The starting design was a 123-residue nanobody that could not be placed with confidence anywhere on its target, the small ribosomal subunit protein uS15 from Bacteroidota. All structures and effects described here were computed, not measured.

Target sequence: MYLNQKGKEELFTKHGKNAKDTGSAEGQIALFTARINHLTEHLKKNRKDYNTERSLVKLVGKRRSLLDYLTKKDVLRYRAIVKELGLRK

Starting nanobody: EVQLVESGGGLVQAGGSLRLFCAASGFDVDLYNMAWLRQAPGKRREWVATIRVVGIKHYADSVKDRFTISRDNAKNTVSLQMNSLKPEDTAIYFCARALHGPGGDSDDGADYWGQGTQVTVSS

Here is the predicted structure of the unmutated complex.
């Protein structure tokens, strides 16, 4: 857990509708993406840290679920957040 | 049910190239670590290459700079591009799924394998 309360609020403000919209799909996708990127850099240097890898696999699955939800609800929002965060495929 | 089906093997001259494919069903290839292993006659199965969930790629020293592992999430396939092939690359090649990366060990963490595809490199 590498984000404090202020960091989480900044992510939801940037990718959600406003600072109070902490439950938005876009905000949660951004939060998981930041965590995934952090753990990915860690694993590049710590190849056999399997505890971290298990956490990373779980986060990727959770983000996939939110992206699937957003695709069903509003494909234009899905395309926007995928492009904004550089998520391809 | 989880299935892995390898294809693309064959006979090739030394110095040649070949591309192997692994078609996956029953799961998404981008939610697991995916690997290629190989087994030459009379030898233990050895690790060749891994692509991790987040796209990090690892290679055995014997194939580094000659082989490239890739993933196509839309087709749910993993591939292995093999260049500059040598007779010692002759083996049955297997696609495998793992929950965590093999650290150069043979099948550590792998829970499914395919039937394999034969690659034969003639001198």
């Amino acid at each position: 857990m590498y984000l404090n309360q202020k960091g989480k609020e900044e992510l939801f403000t940037k990718h959600g509708k406003n600072a109070k919209d902490t439950g938005s799909a876009e905000g949660q996708i951004a939060l998981f993406t930041a965590r995934i990127n952090h753990l990915t850099e860690h694993l590049k240097k710590n190849r056999k840290d399997y505890n971290t890898e298990r956490s990373l696999v779980k986060l990727v699955g959770k983000r996939r679920s939110l992206l699937d939800y957003l695709t069903k609800k509003d494909v234009l929002r899905y395309r926007a957040i995928v492009k904004e965060l550089g998520l391809r495929k | 049910e989880v299935q892995l089906v390898e294809s693309g093997g064959g006979l090739v001259q030394a110095g040649g190239s070949l591309r192997l494919f692994c078609a996956a069903s029953g799961f998404d290839v981008d939610l697991y670590n995916m690997a290629w292993l190989r087994q030459a006659p009379g030898k233990r199965r050895e690790w060749v290459a891994t692509i991790r969930v987040v796209g990090i790629k690892h290679y055995a020293d014997s194939v580094k700079d000659r082989f490239t592992i890739s993933r196509d999430n839309a087709k749910n396939t993993v591939s292995l591009q093999m260049n500059s092939l040598k007779p010692e690359d002759t083996a049955i090649y297997f696609c495998a799924r793992a929950l965590h990366g093999p650290g150069g060990d043979s099948d550590d963490g792998a829970d499914y394998w395919g039937q394999g595809t034969q690659v034969t490199v003639s001198s």

Numbering runs sequentially along each chain, not by an antibody scheme. Each mutant carried replacements in the nanobody and was compared with the parent sequence, the best design up to that point.

The first mutant, Asn33Ser in CDR1 with Val54Ile in CDR2, was predicted to be deleterious. Neither it nor the start had a reliable pose, so contacts could not explain the result.

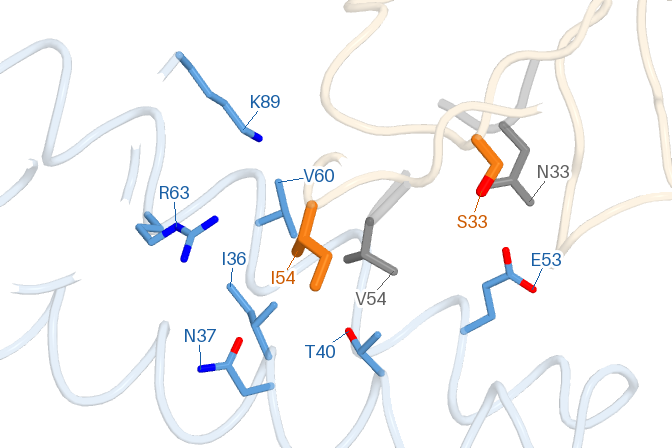
Val54Ile and Asn33Ser, with old side chains gray, new ones orange, and target residues including Thr40, Glu53 and Val60 blue. In every panel, a dashed line is a polar contact in that particular model; a bond that most other predictions lack is treated as absent in the text.

Combining Asp28Gly in CDR1 with Arg52Leu and Ile56Leu in CDR2 was also predicted to be deleterious. Two charges were removed, and the nanobody's placement stayed uncertain.

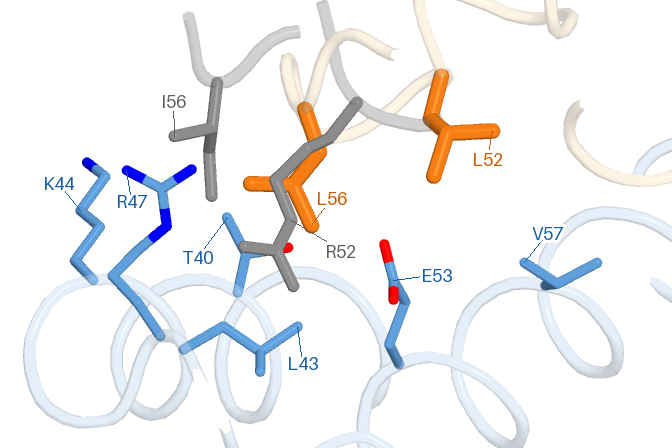
Arg52Leu and Ile56Leu with target Leu43, Arg47 and Glu53.

For Arg52Tyr, Ile56Glu and His58Asp, the predicted effect was deleterious. CDR2 became much more acidic, but no dependable interface emerged to interpret.

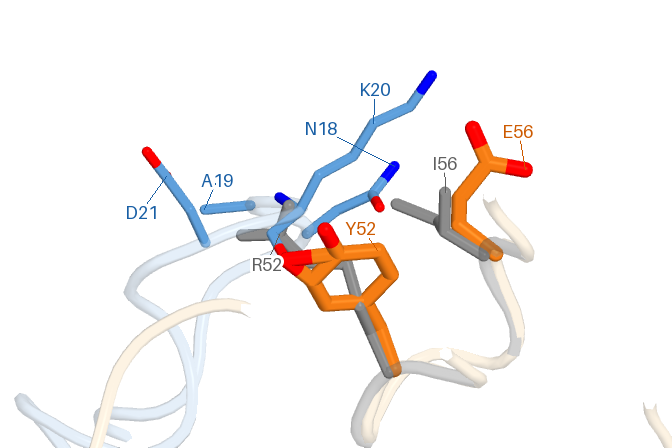
Arg52Tyr and Ile56Glu with target Asn18 to Asp21, the old binder overlaid on the new pose.

The CDR3 pair Leu99Thr and His100Val was predicted to be beneficial, and this mutant became the parent sequence. A credible pose now appeared, with Val100 resting against target Tyr50, Glu53 and Arg54, while Thr99 only grazed target Val57. A compact nonpolar side chain may suit that helical surface, although neither replacement was tested alone.

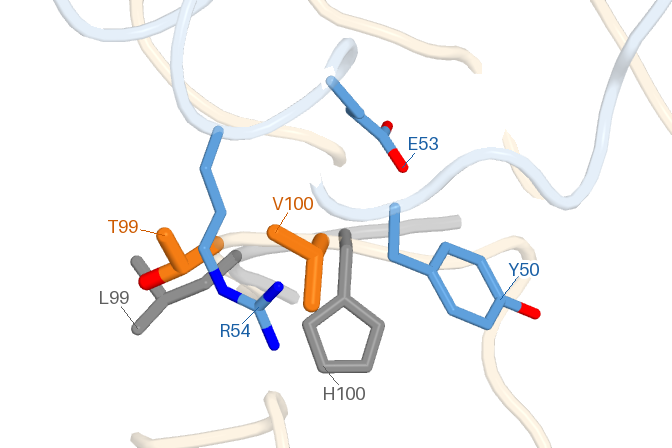
His100Val and Leu99Thr with target Tyr50, Glu53 and Arg54.

Asp30Phe, His58Glu and Gly101Lys, one in each CDR, were together predicted to be strongly deleterious. In the parent sequence, Asp30 formed a salt bridge with target Arg64, His58 lay against target Arg47, and the Gly101 backbone hydrogen-bonded to target Glu53. The mutant had no reliable pose, leaving the cause unresolved.

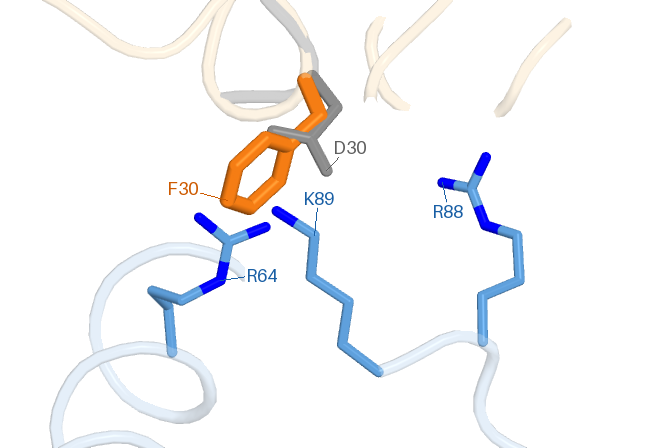
Asp30Phe with target Arg64, Arg88 and Lys89, the mutant overlaid on the earlier pose.

Leu31Arg in CDR1 with Val100Lys was predicted to be deleterious. Leu31 had packed against target Arg64, and Val100 against a patch including target Arg54. Positive charges beside these arginines may have been repelled, but the new pose was too uncertain to confirm it.

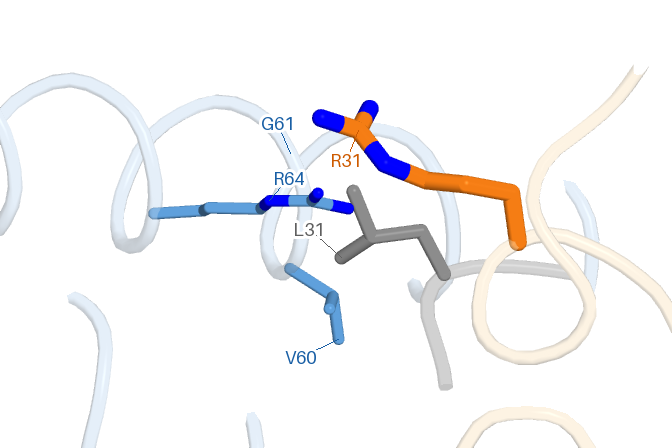
Leu31Arg with target Val60, Gly61 and Arg64.

The mutant carrying Asp30Tyr, Val53Trp and Gly101Pro was predicted to be strongly deleterious, and its placement became unreliable. Val53 in CDR2 had fitted against target Val57 and Val60, where tryptophan may have been too large. Proline, which lacks a backbone NH, could also have disrupted the hydrogen bond to target Glu53, and tyrosine could not keep the salt bridge to target Arg64.

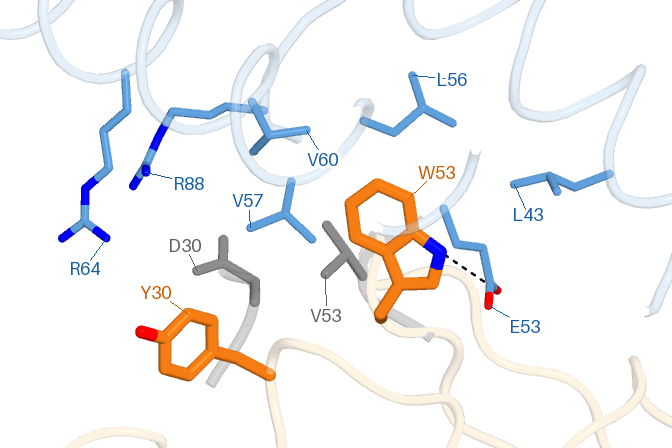
Val53Trp and Asp30Tyr with target Val57, Val60 and Arg64.

His58Asp alone was predicted to be strongly beneficial and was carried forward. Where histidine had simply leaned on target Arg47, aspartate formed a salt bridge. Binder Ile56 also gained contact with that arginine, and the binder's Lys57 backbone hydrogen-bonded to it, suggesting that the charge pair anchored this stretch of CDR2. The same replacement had appeared in a losing mutant, but with two others and on a different parent sequence.

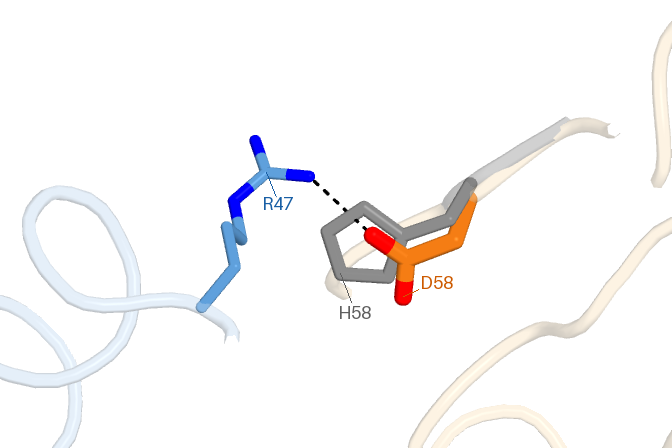
His58Asp with target Arg47.

Val54Lys, Ile56Val and Gly101Ser had a strongly deleterious predicted effect. Val54 had sat against target Thr40 and Leu56, and Ile56 against target Leu43, Lys44 and Arg47. No trustworthy pose remained. Burying lysine in a largely nonpolar site was a plausible cause, though not an isolated one.

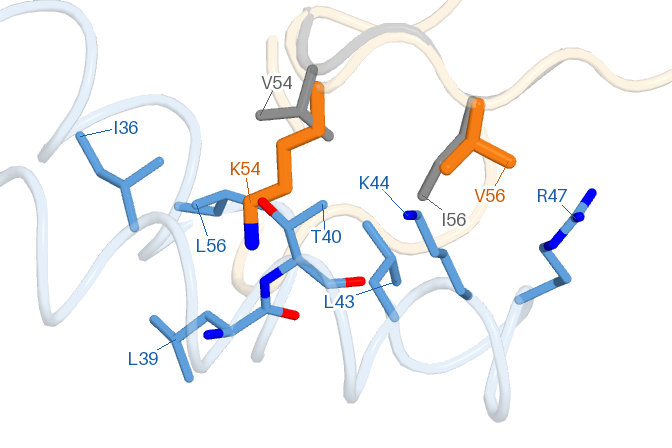
Val54Lys and Ile56Val with target Thr40, Leu43 and Leu56, the mutant overlaid on the earlier pose.

Together, Val53Ile, Thr99Trp and Gly101His were predicted to be strongly deleterious. Ile53 kept its contacts with target Val57 and Val60, Trp99 packed against that same Val57, and His101 retained the backbone bond to target Glu53. His101 also reached target Tyr50, which binder Pro102 no longer touched. The added bulk may have displaced CDR3, but the contacts hardly explained so large a penalty.

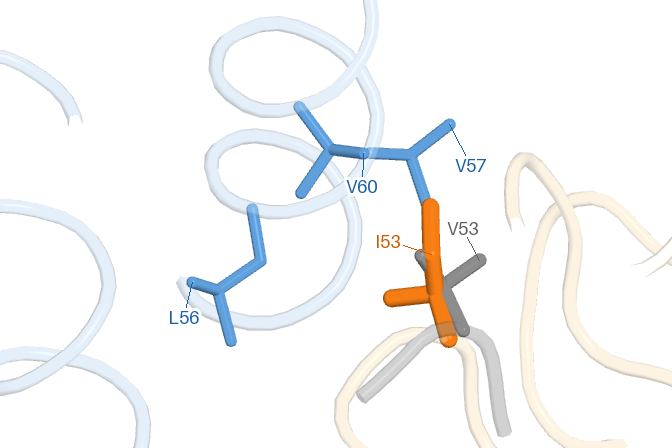
Val53Ile with target Leu56, Val57 and Val60.

The single replacement Leu31Ile was predicted to be strongly deleterious. Isoleucine still touched target Arg64 and added target Val60, but binder Val53 lost contact with target Val57. Branching nearer the backbone may have disturbed the neighbouring fit, even with side-chain size unchanged.

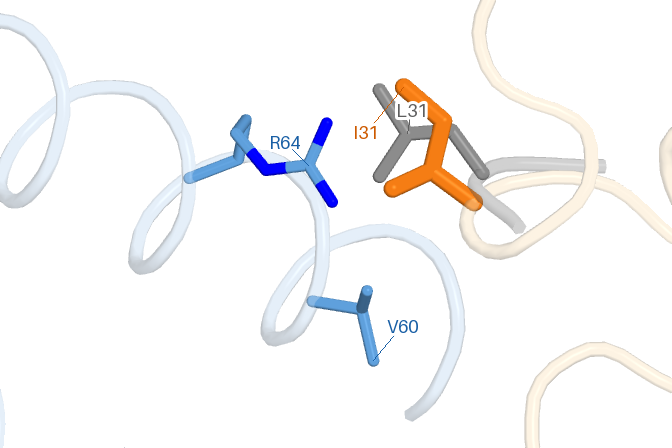
Leu31Ile with target Val60 and Arg64.

For Leu31Arg, Thr99Arg and Ala110Val, the prediction was deleterious. Arg31 kept the contact with target Arg64 but brought like charges together, a likely liability. In CDR3, position 99 still only brushed target Val57, and position 110 had no consistent contact before or after.

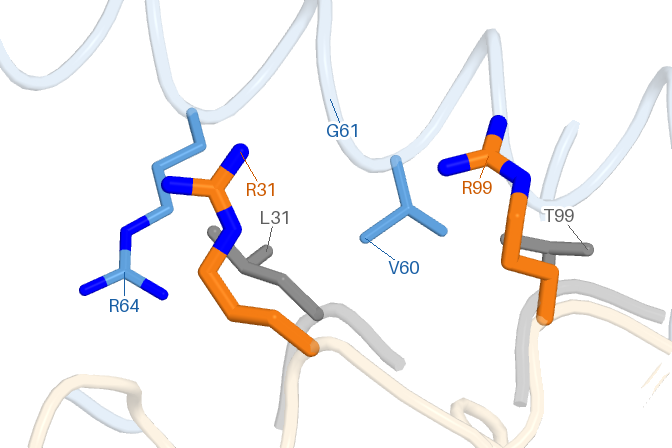
Leu31Arg and Thr99Arg with target Val60, Gly61 and Arg64.

Asp28Gly, Asn33Gly and Val54Ile were predicted to be strongly deleterious as a set. The glycines removed the Asp28 salt bridge to target Arg64 and the Asn33 hydrogen bond to target Glu53. Ile54 added target Leu43 to its contacts, while binder Ile56 lost target Arg47. Giving up polar bonds and loosening CDR1 may have outweighed the extra packing.

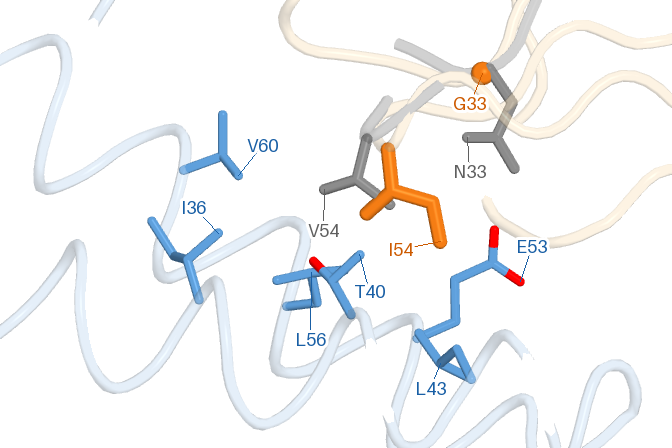
Val54Ile and Asn33Gly with target Thr40, Leu43, Glu53 and Leu56.

Ile56Leu was predicted to be neutral, and the parent sequence was kept. Leucine covered the same target residues, Leu43, Lys44 and Arg47, suggesting that either isomer fitted. Binder Arg52 also came against target Arg47, adding both packing and a nearby like charge.

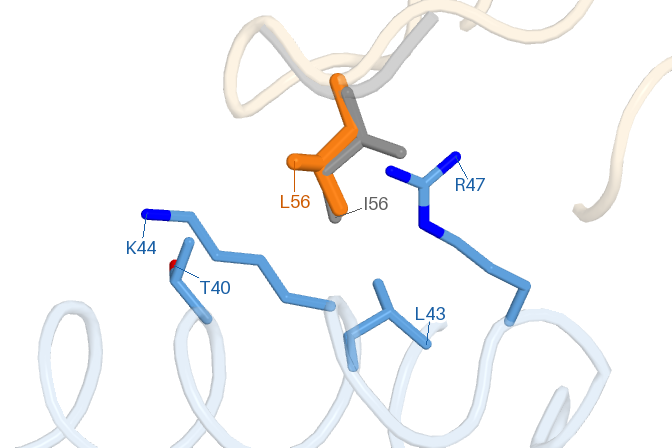
Ile56Leu with target Leu43, Lys44 and Arg47.

Pairing Asp30Glu with Asn33His was predicted to be strongly deleterious. The salt bridge to target Arg64 and the hydrogen bond to target Glu53 both survived, and His33 also packed against that glutamate. The losses were in CDR3, where Val100, Gly101 and Pro102 lost their interactions with target Arg54, Glu53 and Tyr50, respectively. The larger CDR1 side chains may have kept their partners at another loop's expense.

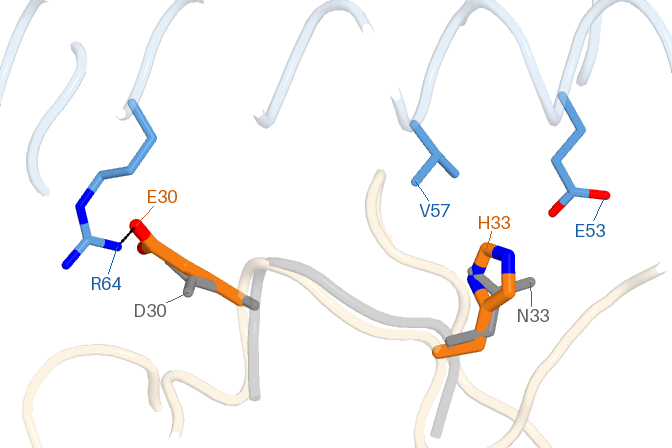
Asp30Glu and Asn33His with target Glu53, Val57 and Arg64.

Val54His with Ile56Leu was likewise predicted to be strongly deleterious. His54 kept valine's contacts, hydrogen-bonded to target Glu53 and reached target Leu43, which binder Leu56 did not touch. Since Ile56Leu alone had been neutral, histidine was the likelier cause, perhaps being too bulky and polar for this site.

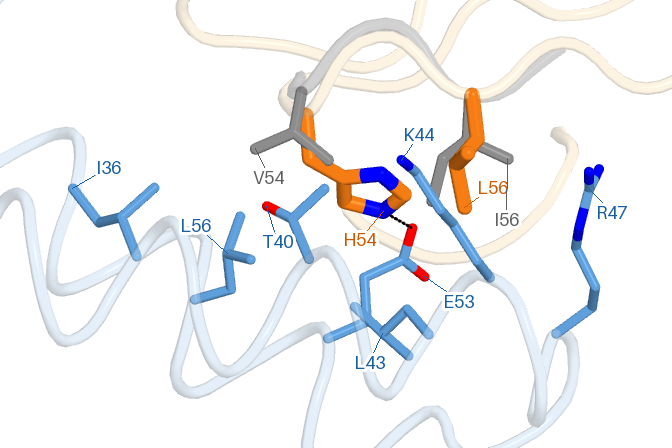
Val54His and Ile56Leu with target Thr40, Leu43, Glu53 and Leu56.

On its own, Arg52Leu was predicted to be neutral and was not retained. Leucine stayed against target Glu53 but gave up arginine's salt bridge to it and a hydrogen bond to the target Arg47 backbone. The Gly101 backbone bond to target Glu53 also disappeared. These bonds apparently brought little net gain, possibly because burying polar groups carries its own cost.

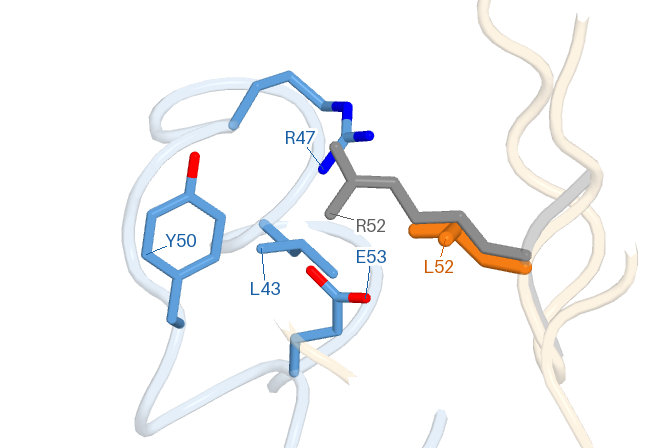
Arg52Leu with target Arg47, Tyr50 and Glu53.

The combination of Asp30Trp, Arg52Gln and Gly101Arg was predicted to be beneficial and became the parent sequence. The pose shifted, and position 30 traded its salt bridge with target Arg64 for tryptophan packing against target Val82, Leu87 and Arg88. Gln52 hydrogen-bonded to target Glu53, while Arg101 took over the salt bridge to it. Target Arg64 lost binder Asp28 but gained a backbone hydrogen bond from Leu31 and packing from Tyr32. Binder Asn33 and Val53 lost target Glu53 and Val57, respectively, and binder Asp58 moved near the like-charged Glu53. The new packing and rearranged charge pairing probably outweighed these costs, though no single replacement could be credited.

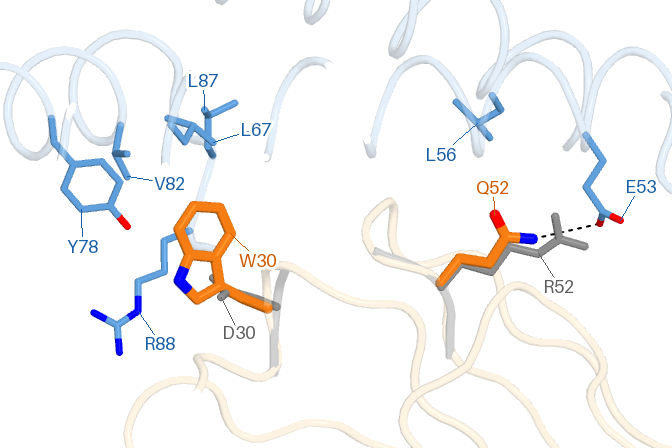
Asp30Trp and Arg52Gln with target Glu53, Val82, Leu87 and Arg88, the old binder overlaid on the new pose.

This mutant was the best design overall and was predicted to be far better than the start. It carried Asp30Trp, Arg52Gln, His58Asp, Leu99Thr, His100Val and Gly101Arg.

Final nanobody: EVQLVESGGGLVQAGGSLRLFCAASGFDVWLYNMAWLRQAPGKRREWVATIQVVGIKDYADSVKDRFTISRDNAKNTVSLQMNSLKPEDTAIYFCARATVRPGGDSDDGADYWGQGTQVTVSS

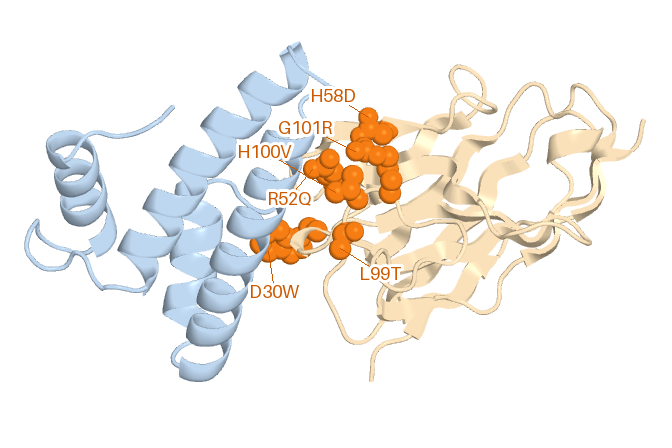
The final complex, with the target pale blue, the binder pale orange and side chains that differ from the start as orange spheres.

The predictions favored a binder that combined compact nonpolar packing on the target's helices with complementary charges. The best-supported choice was aspartate at binder position 58, facing target Arg47. Target Glu53 was met by binder Arg101, Gln52 and Val100. In CDR2, aliphatic side chains covered the helices: Val53 on target Val60, Val54 on target Thr40 and Leu56, and isoleucine or leucine at 56 on target Leu43. In CDR1, Leu31 and Tyr32 lay against target Arg64 and the large aromatic Trp30 reached the target's C-terminal region, where framework Asn73 also hydrogen-bonded to target Arg88 and Lys89.

The predictions disfavored isoleucine at binder position 31 and, on evidence from combined replacements only, arginine at 31, lysine at 100, and larger or charged side chains at 53 and 54. They also tended to disfavor mutants that enlarged side chains in one place while CDR3 lost contacts in another.